Mutations in a minibinder against a gene transfer agent protein

The binder covered a patch of the Rhodobacterales gene transfer agent protein made mostly of β-strands, with the end of a helix at one side. The surface mixed nonpolar side chains with polar and charged ones. All structures and outcomes here came from computation, and none was measured in an experiment.

The target sequence: MQKEFRALLKGSAAVSALASAIDWGLLPQSVALPAIALELIDNADGLTMQGPDGLWRGRVQVDCYAGTYGGAVALSEAVIDLLSGYRSGNWRLIMLVAQRSNTETRASDQPYRISVDFMTNWRKTNG

The starting binder, 64 residues long: GPVKINLDKPYKRLEDKDGNTYKLYKVKKDTIFVLIRDKKGNYELYELDKEDEEELKKRGIEEN

Modelled complex:
């Protein structure tokens, strides 16, 4: 699921035009902005209301970093436009559930960050 | 190619006695997803069939 999620972002012309890096985990301090850091909050091969179905369910946090607030917003909008409501192949549905900003808590030497969380339903095999 | 589902307008909202909220979305004629949020803010996203939808209605979890 993680490789495939990153691949969706990298495959988007809109996201790739804005972000110099898209990686899981911590970004290097020297990374060129704007940049995306990904965190898997939860990923379960799981139970359904009807029992196990082999469908992987997760929550992915997408951190959109930029040197300006407007840059972080633009990157987050491109991510939301790509991912929220997305359904194709192994991706049964991706849904935006939360959005937050570090604007009120950031130190002046920190980049702006907008974090968006997506619920995912991903089938490991397309069958 | 890829399909984009409009998530701004769930077709149904339900709440159960434990305070869990349910937003139901139609993806196509026979495909429904439910977004479940508990009191703590935890989310679950499930694909439902028509039988599952009717079972939810029978349990009386439909919001007034």
């Amino acid at each position: 699921m993680q490789k495939e999620f990153r691949a969706l972002l990298k495959g988007s012309a809109a996201v790739s035009a804005l972000a110099s890096a898209i990686d899981w985990g911590l970004l290097p301090q020297s990374v060129a902005l704007p940049a995306i850091a990904l965190e898997l909050i939860d990923n379960a091969d799981g139970l359904t209301m009807q029992g196990p179905d082999g469908l992987w369910r997760g929550r992915v946090q997408v951190d959109c970093y930029a040197g300006t607030y407007g840059g972080a917003v633009a990157l987050s909008e491109a991510v939301i436009d790509l991912l929220s409501g997305y359904r194709s192949g192994n991706w049964r549905l991706i849904m935006l559930v939360a959005q937050r900003s570090n604007t009120e808590t950031r130190a002046s030497d920190q980049p702006y960050r907008i974090s968006v969380d997506f619920m995912t339903n991903w089938r490991k095999t397309n069958g | 190619g890829p399909v984009k589902i409009n998530l701004d307008k769930p077709y149904k909202r339900l709440e159960d006695k434990d305070g869990n909220t349910y937003k139901l979305y139609k993806v196509k004629k026979d495909t429904i997803f439910v977004l479940i949020r508990d009191k703590k803010g935890n989310y679950e996203l499930y694909e439902l069939d028509k039988e599952d939808e009717e079972e939810l209605k029978k349990r009386g979890i439909e919001e007034n």

Each round made one mutation in the working design, meaning the best binder up to that point, and was judged against it.

1. The first mutation took binder valine 3 to glutamate, in a loop where the valine shared a backbone hydrogen bond with target Arg87. The prediction was that the binder would bind better, and Glu3 entered the working design. It kept the backbone bond while its side chain lay against Arg87 and formed a salt bridge, which probably explained the gain.

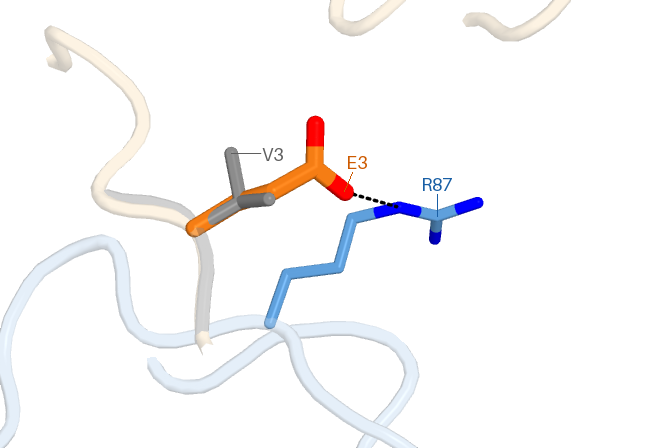
Valine 3 to glutamate beside target Arg87, with the old side chain in gray, the new one in orange and the target in blue. Here and below, any dashes link polar atoms that lie close in one sampled model; the discussion ignores those that don't recur across predictions.

2. Binder arginine 59 to lysine altered a helix residue that had no lasting contact with the target. The modelled hold stayed about the same, and Arg59 was retained. The lysine made no steady contact either, so exchanging one positive side chain for another presumably mattered little.

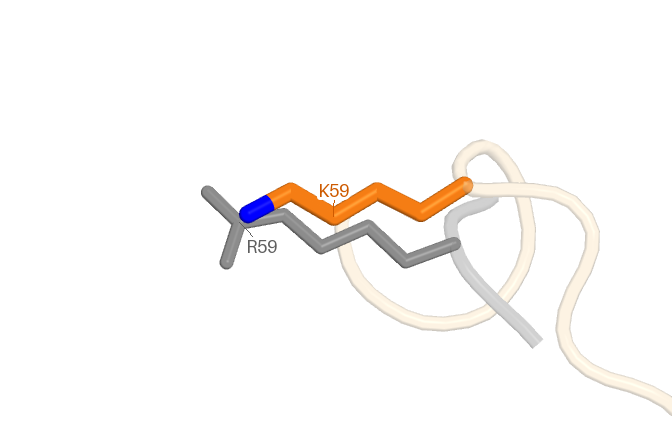
Arginine 59 to lysine, with no target residue near enough to draw.

3. Binder leucine 7 to isoleucine changed a loop residue that rested against target Gly85 and Met95. Here the mutation raised predicted binding, and it was carried forward. Ile7 touched Met95 but not Gly85, while binder Lys4 gained contact with target Tyr86 and binder Ile5 lost one with target Arg87. The two side chains are the same size, so the change of shape may have let the loop settle better.

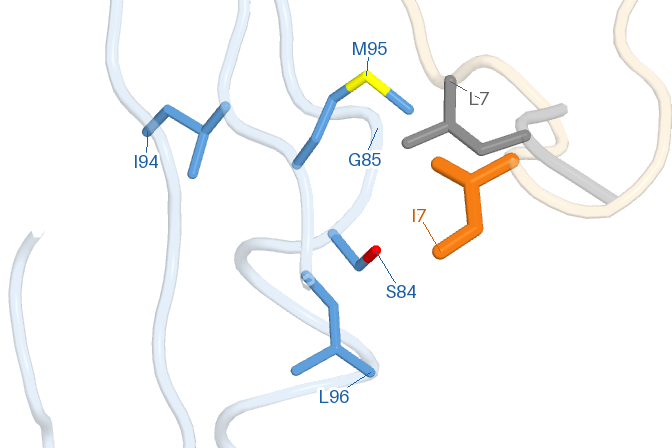
Leucine 7 to isoleucine among target Ser84, Gly85, Ile94, Met95 and Leu96.

4. Binder isoleucine 7 to asparagine replaced the side chain lying on target Met95 with a polar one. Computed binding was left essentially unchanged, and Ile7 stayed. The asparagine still touched Met95 and hydrogen-bonded to target Ser84 and the backbone of Leu96. Those bonds may have offset the contacts lost between binder Lys4 and target Tyr86 and between binder Leu35 and Met95.

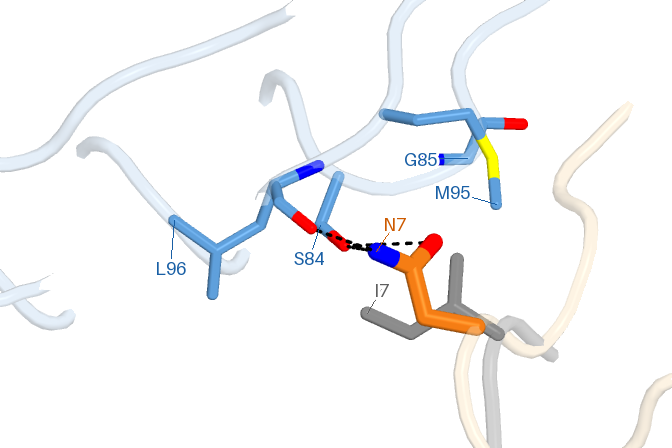
Isoleucine 7 to asparagine with target Ser84, Gly85, Met95 and Leu96.

5. Binder aspartate 52 to isoleucine removed a charge from the helix, at a position with no steady target contact. Given this mutation, the binder was expected to bind better, and Ile52 joined the working design. The isoleucine did not engage the target either, so the contacts did not explain the gain.

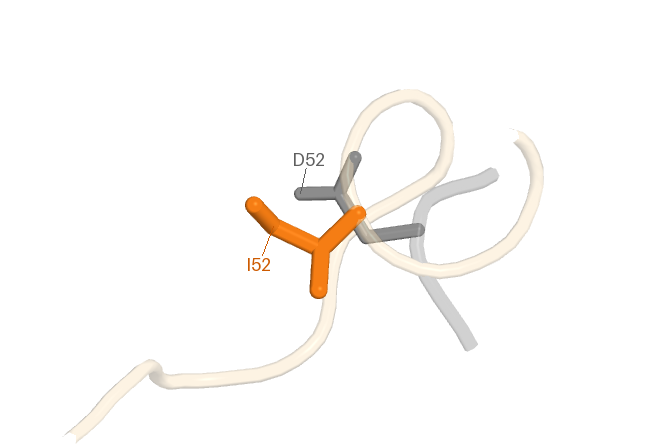
Aspartate 52 to isoleucine, with the old binder overlaid on the new pose and no target residue close enough to show.

6. Binder threonine 31 to aspartate fell in the third strand, where the threonine only grazed target Arg87. With the aspartate present, the predicted grip was much as before, and Thr31 remained. Asp31 formed salt bridges with target Arg87 and Arg92, but their benefit may have been cancelled by the cost of stripping water from the charged groups.

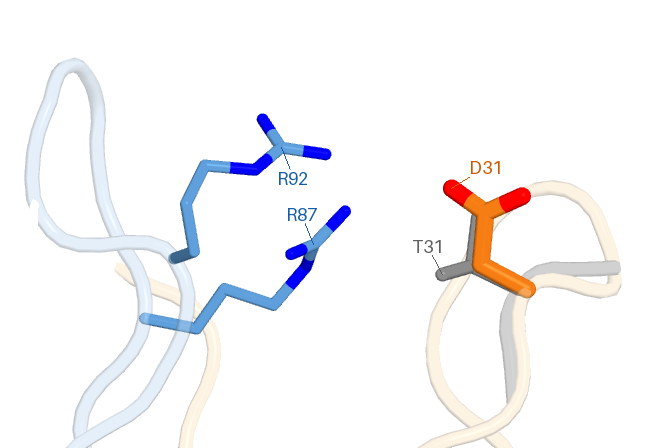
Threonine 31 to aspartate near target Arg87 and Arg92.

7. Binder glutamate 47 to aspartate shortened a fourth-strand side chain that was salt-bridged to target Arg92. This sharply lowered predicted binding and was not kept. Asp47 paired with target Arg87, Arg92 and Arg123, but the binder shifted, and its Lys4, Ile7 and Tyr25 lost contact with target Tyr86, Leu96 and Met95, respectively. The shorter acid probably reached the arginines at the expense of the fit elsewhere.

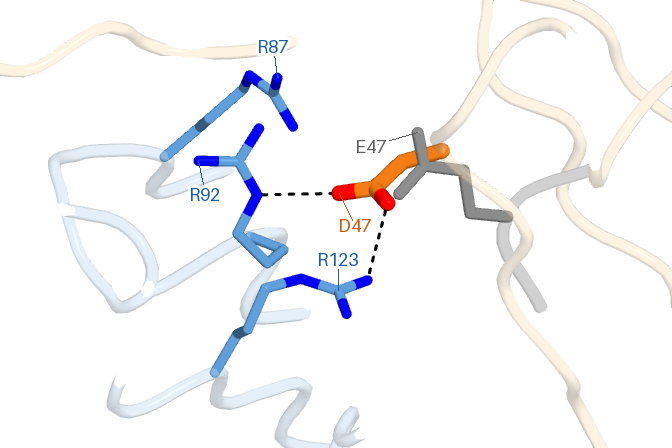
Glutamate 47 to aspartate with target Arg87, Arg92 and Arg123.

8. Binder glutamate 47 to glutamine preserved the length of the side chain paired with target Arg92 but removed its charge. Once it was introduced, modelled binding was greatly weakened, so Glu47 stayed. The glutamine lay against Arg92 with a hydrogen bond in place of the salt bridge. Taken with the aspartate, this suggested that the position needed both charge and reach.

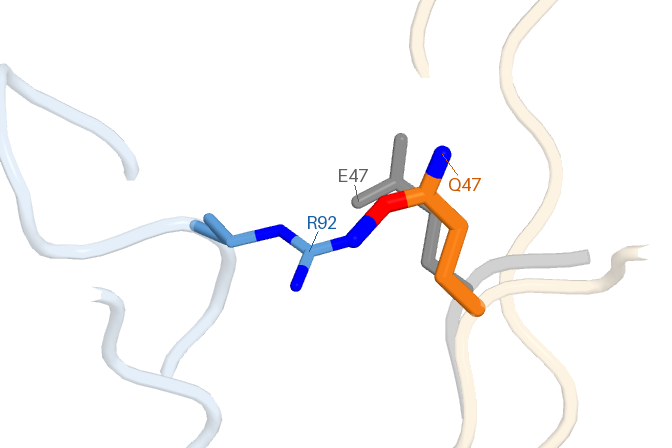
Glutamate 47 to glutamine beside target Arg92.

9. Binder leucine 45 to glutamine changed a fourth-strand residue that sat against target Leu93, Met95, Met119 and Asn121, its backbone hydrogen-bonded to Asn121. The binder was predicted to bind far worse, and Leu45 was retained. The glutamine still touched the three nonpolar residues and bonded to the Leu93 backbone, but lost Asn121. An amide was probably costly to bury in so hydrophobic a patch.

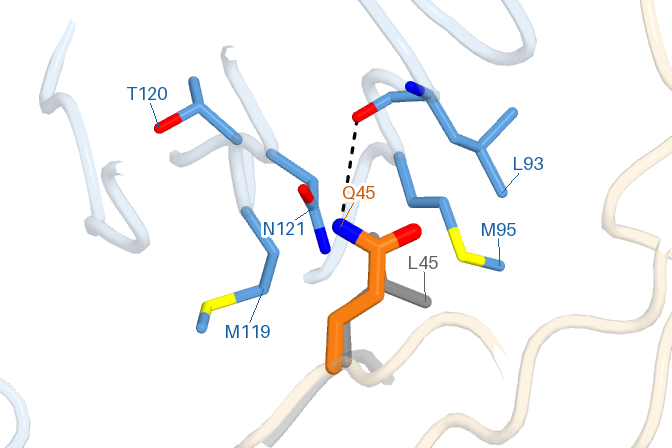
Leucine 45 to glutamine among target Leu93, Met95, Met119, Thr120 and Asn121.

10. Binder phenylalanine 33 to leucine removed a third-strand ring that lay against target Arg92, Leu93 and Asn121. With leucine there, the computed hold loosened greatly, and the mutation was dropped. Leu33 touched target Arg87 instead of those three partners, which suggested that the smaller side chain could not fill the ring's place.

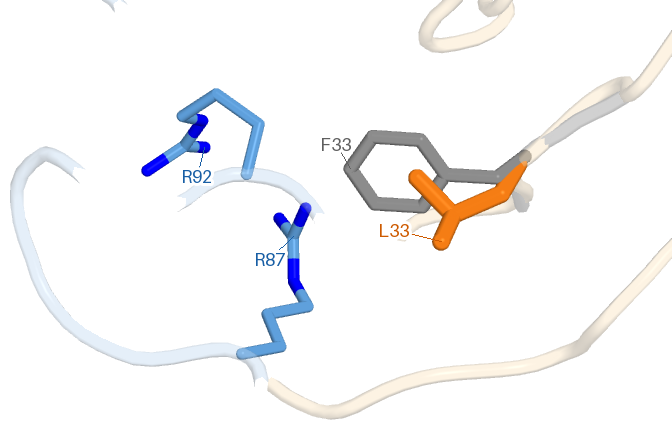
Phenylalanine 33 to leucine near target Arg87 and Arg92, with the old binder overlaid on the new pose.

11. Binder phenylalanine 33 to tryptophan enlarged the same ring against target Arg92, Leu93 and Asn121. Here predicted binding fell steeply, and Phe33 stayed. The tryptophan kept all three partners, but binder Leu45 lost both its packing and its backbone hydrogen bond with Asn121. The extra bulk may have disturbed that neighbouring fit.

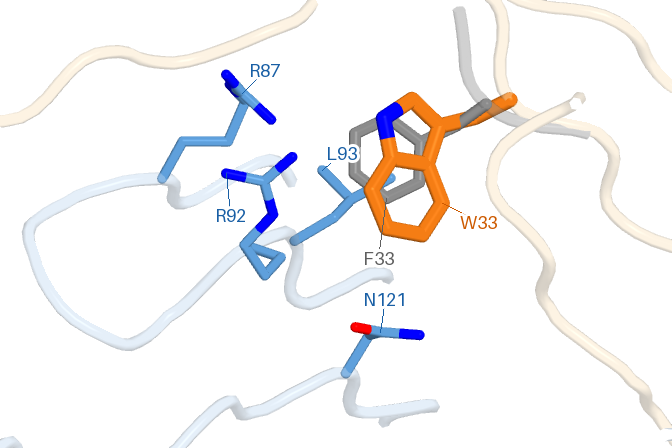
Phenylalanine 33 to tryptophan with target Arg87, Arg92, Leu93 and Asn121.

12. Binder glutamate 3 to aspartate shortened the side chain that lay along target Arg87 and paired with its charge. When this went into the working design, predicted binding was weakened, so Glu3 remained. Asp3 kept only the backbone hydrogen bond, apparently being too short to make the salt bridge.

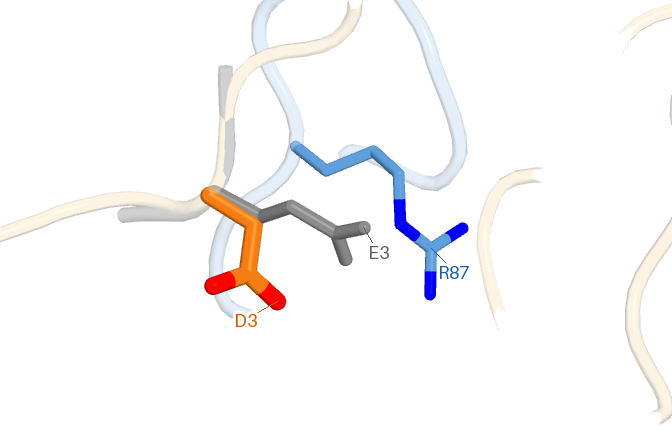
Glutamate 3 to aspartate beside target Arg87.

13. Binder isoleucine 7 to leucine restored the starting residue at a position that by then touched target Met95 and Leu96. The binder was expected to bind worse, and Ile7 was kept. Leucine traded Leu96 for target Gly85, and binder Lys4 lost target Tyr86. This mirrored round 3 and again suggested that leucine seated the loop less well.

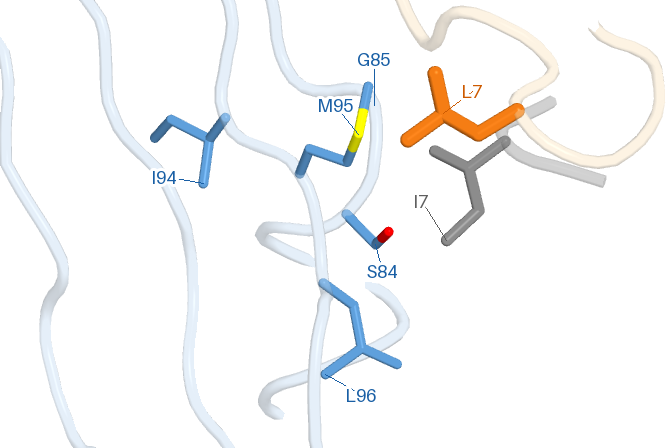
Isoleucine 7 to leucine among target Ser84, Gly85, Ile94, Met95 and Leu96.

14. Binder glutamate 3 to tryptophan replaced the acid paired with target Arg87 with a large neutral ring. The modelled hold became far looser, and Glu3 stayed. The tryptophan kept the backbone bond and lay against Arg87, but that contact seemed a poor substitute for the salt bridge. Binder Lys4 also lost touch with target Tyr86.

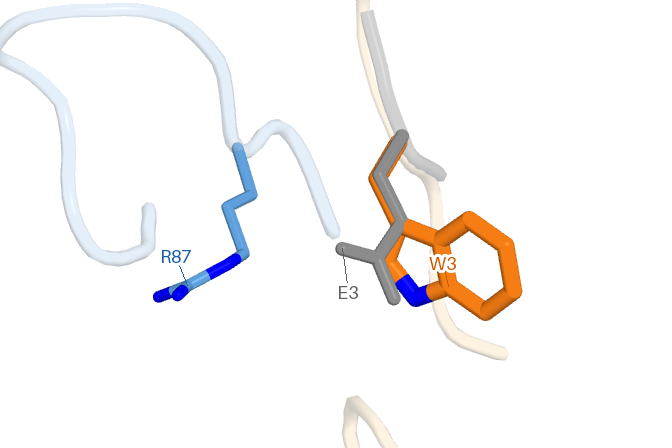
Glutamate 3 to tryptophan beside target Arg87.

15. Binder isoleucine 7 to valine trimmed one carbon from the side chain touching target Met95 and Leu96. This kept predicted binding about steady, and the working design did not change. Valine touched only Met95, but it branches at the β-carbon as isoleucine does, which may have preserved the shape of the loop.

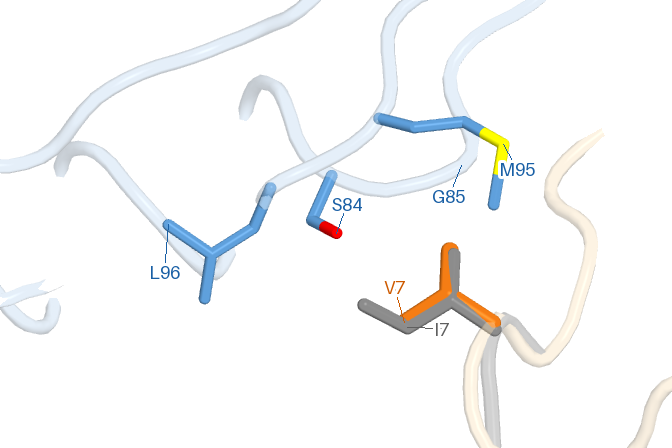
Isoleucine 7 to valine with target Ser84, Gly85, Met95 and Leu96.

16. Binder isoleucine 7 to aspartate put a charge at that same contact with target Met95 and Leu96. Computed binding was greatly weakened, and Ile7 remained. The aspartate touched target Ser84 and Met95 and made the same hydrogen bonds as the asparagine had, to Ser84 and the Leu96 backbone. Since the neutral amide was tolerated, the likely cost was a charge partly buried beside nonpolar residues.

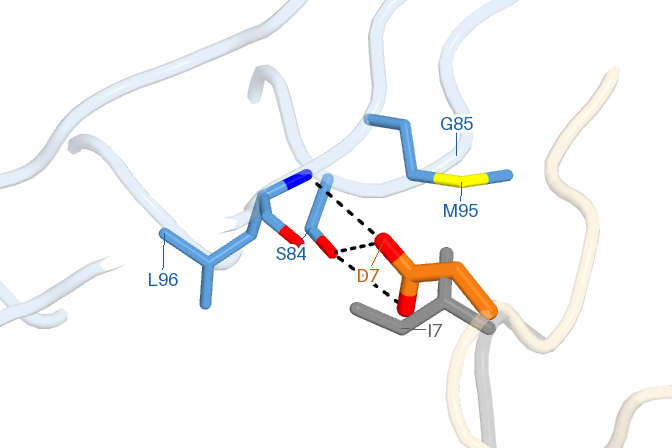
Isoleucine 7 to aspartate with target Ser84, Gly85, Met95 and Leu96.

17. Binder valine 27 to aspartate changed a second-strand residue that leaned on target Arg87. The binder was predicted to bind far worse, and Val27 was retained. Asp27 kept the contact and added a salt bridge, but binder Ile5, Ile7 and Phe33 lost touch with target Gly85, Leu96 and Asn121, respectively. The lost packing probably outweighed the new charge pair, and aspartate generally suits a strand less well than valine.

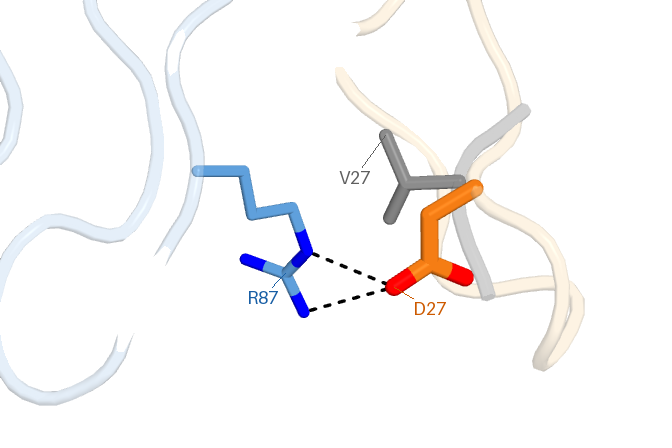
Valine 27 to aspartate beside target Arg87.

The best design carried three mutations: valine 3 to glutamate, leucine 7 to isoleucine and aspartate 52 to isoleucine. It was predicted to bind far better than the start, and its interface was modelled with confidence.

Its sequence: GPEKINIDKPYKRLEDKDGNTYKLYKVKKDTIFVLIRDKKGNYELYELDKEIEEELKKRGIEEN

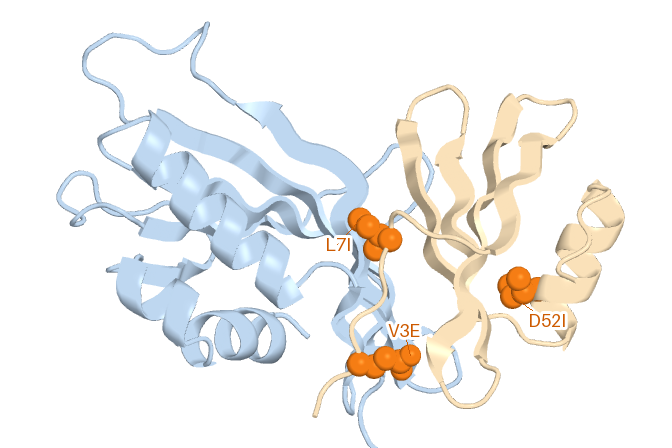
The whole final complex, with the target in pale blue, the binder in pale orange and the side chains that differ from the start as orange spheres.

The predictions favored a binder that covered target Leu93, Met95, Val97 and Met119 with hydrophobic side chains of the proper size. Binder Leu45 and Phe33 were central, and binder Tyr25, Leu35 and Tyr43 also touched this patch but were never varied. At the target's arginines, they favored acids with the reach of glutamate: binder Glu3 for Arg87 and binder Glu47 for Arg92. The binder's N-terminal loop, attached by backbone hydrogen bonds, did about equally well with isoleucine, valine or asparagine at position 7. Isoleucine was also preferred to aspartate at binder position 52, for no reason visible in the contacts.

On the binder, the predictions argued against leucine or aspartate at position 7, glutamine at 45, a smaller or larger side chain at 33, and shortening or neutralizing either glutamate. Nor did they reward every added salt bridge, since aspartate gained nothing at 31 and cost a great deal at 27. Charge pairing appeared most useful where the side chain could reach its arginine with the surrounding packing intact.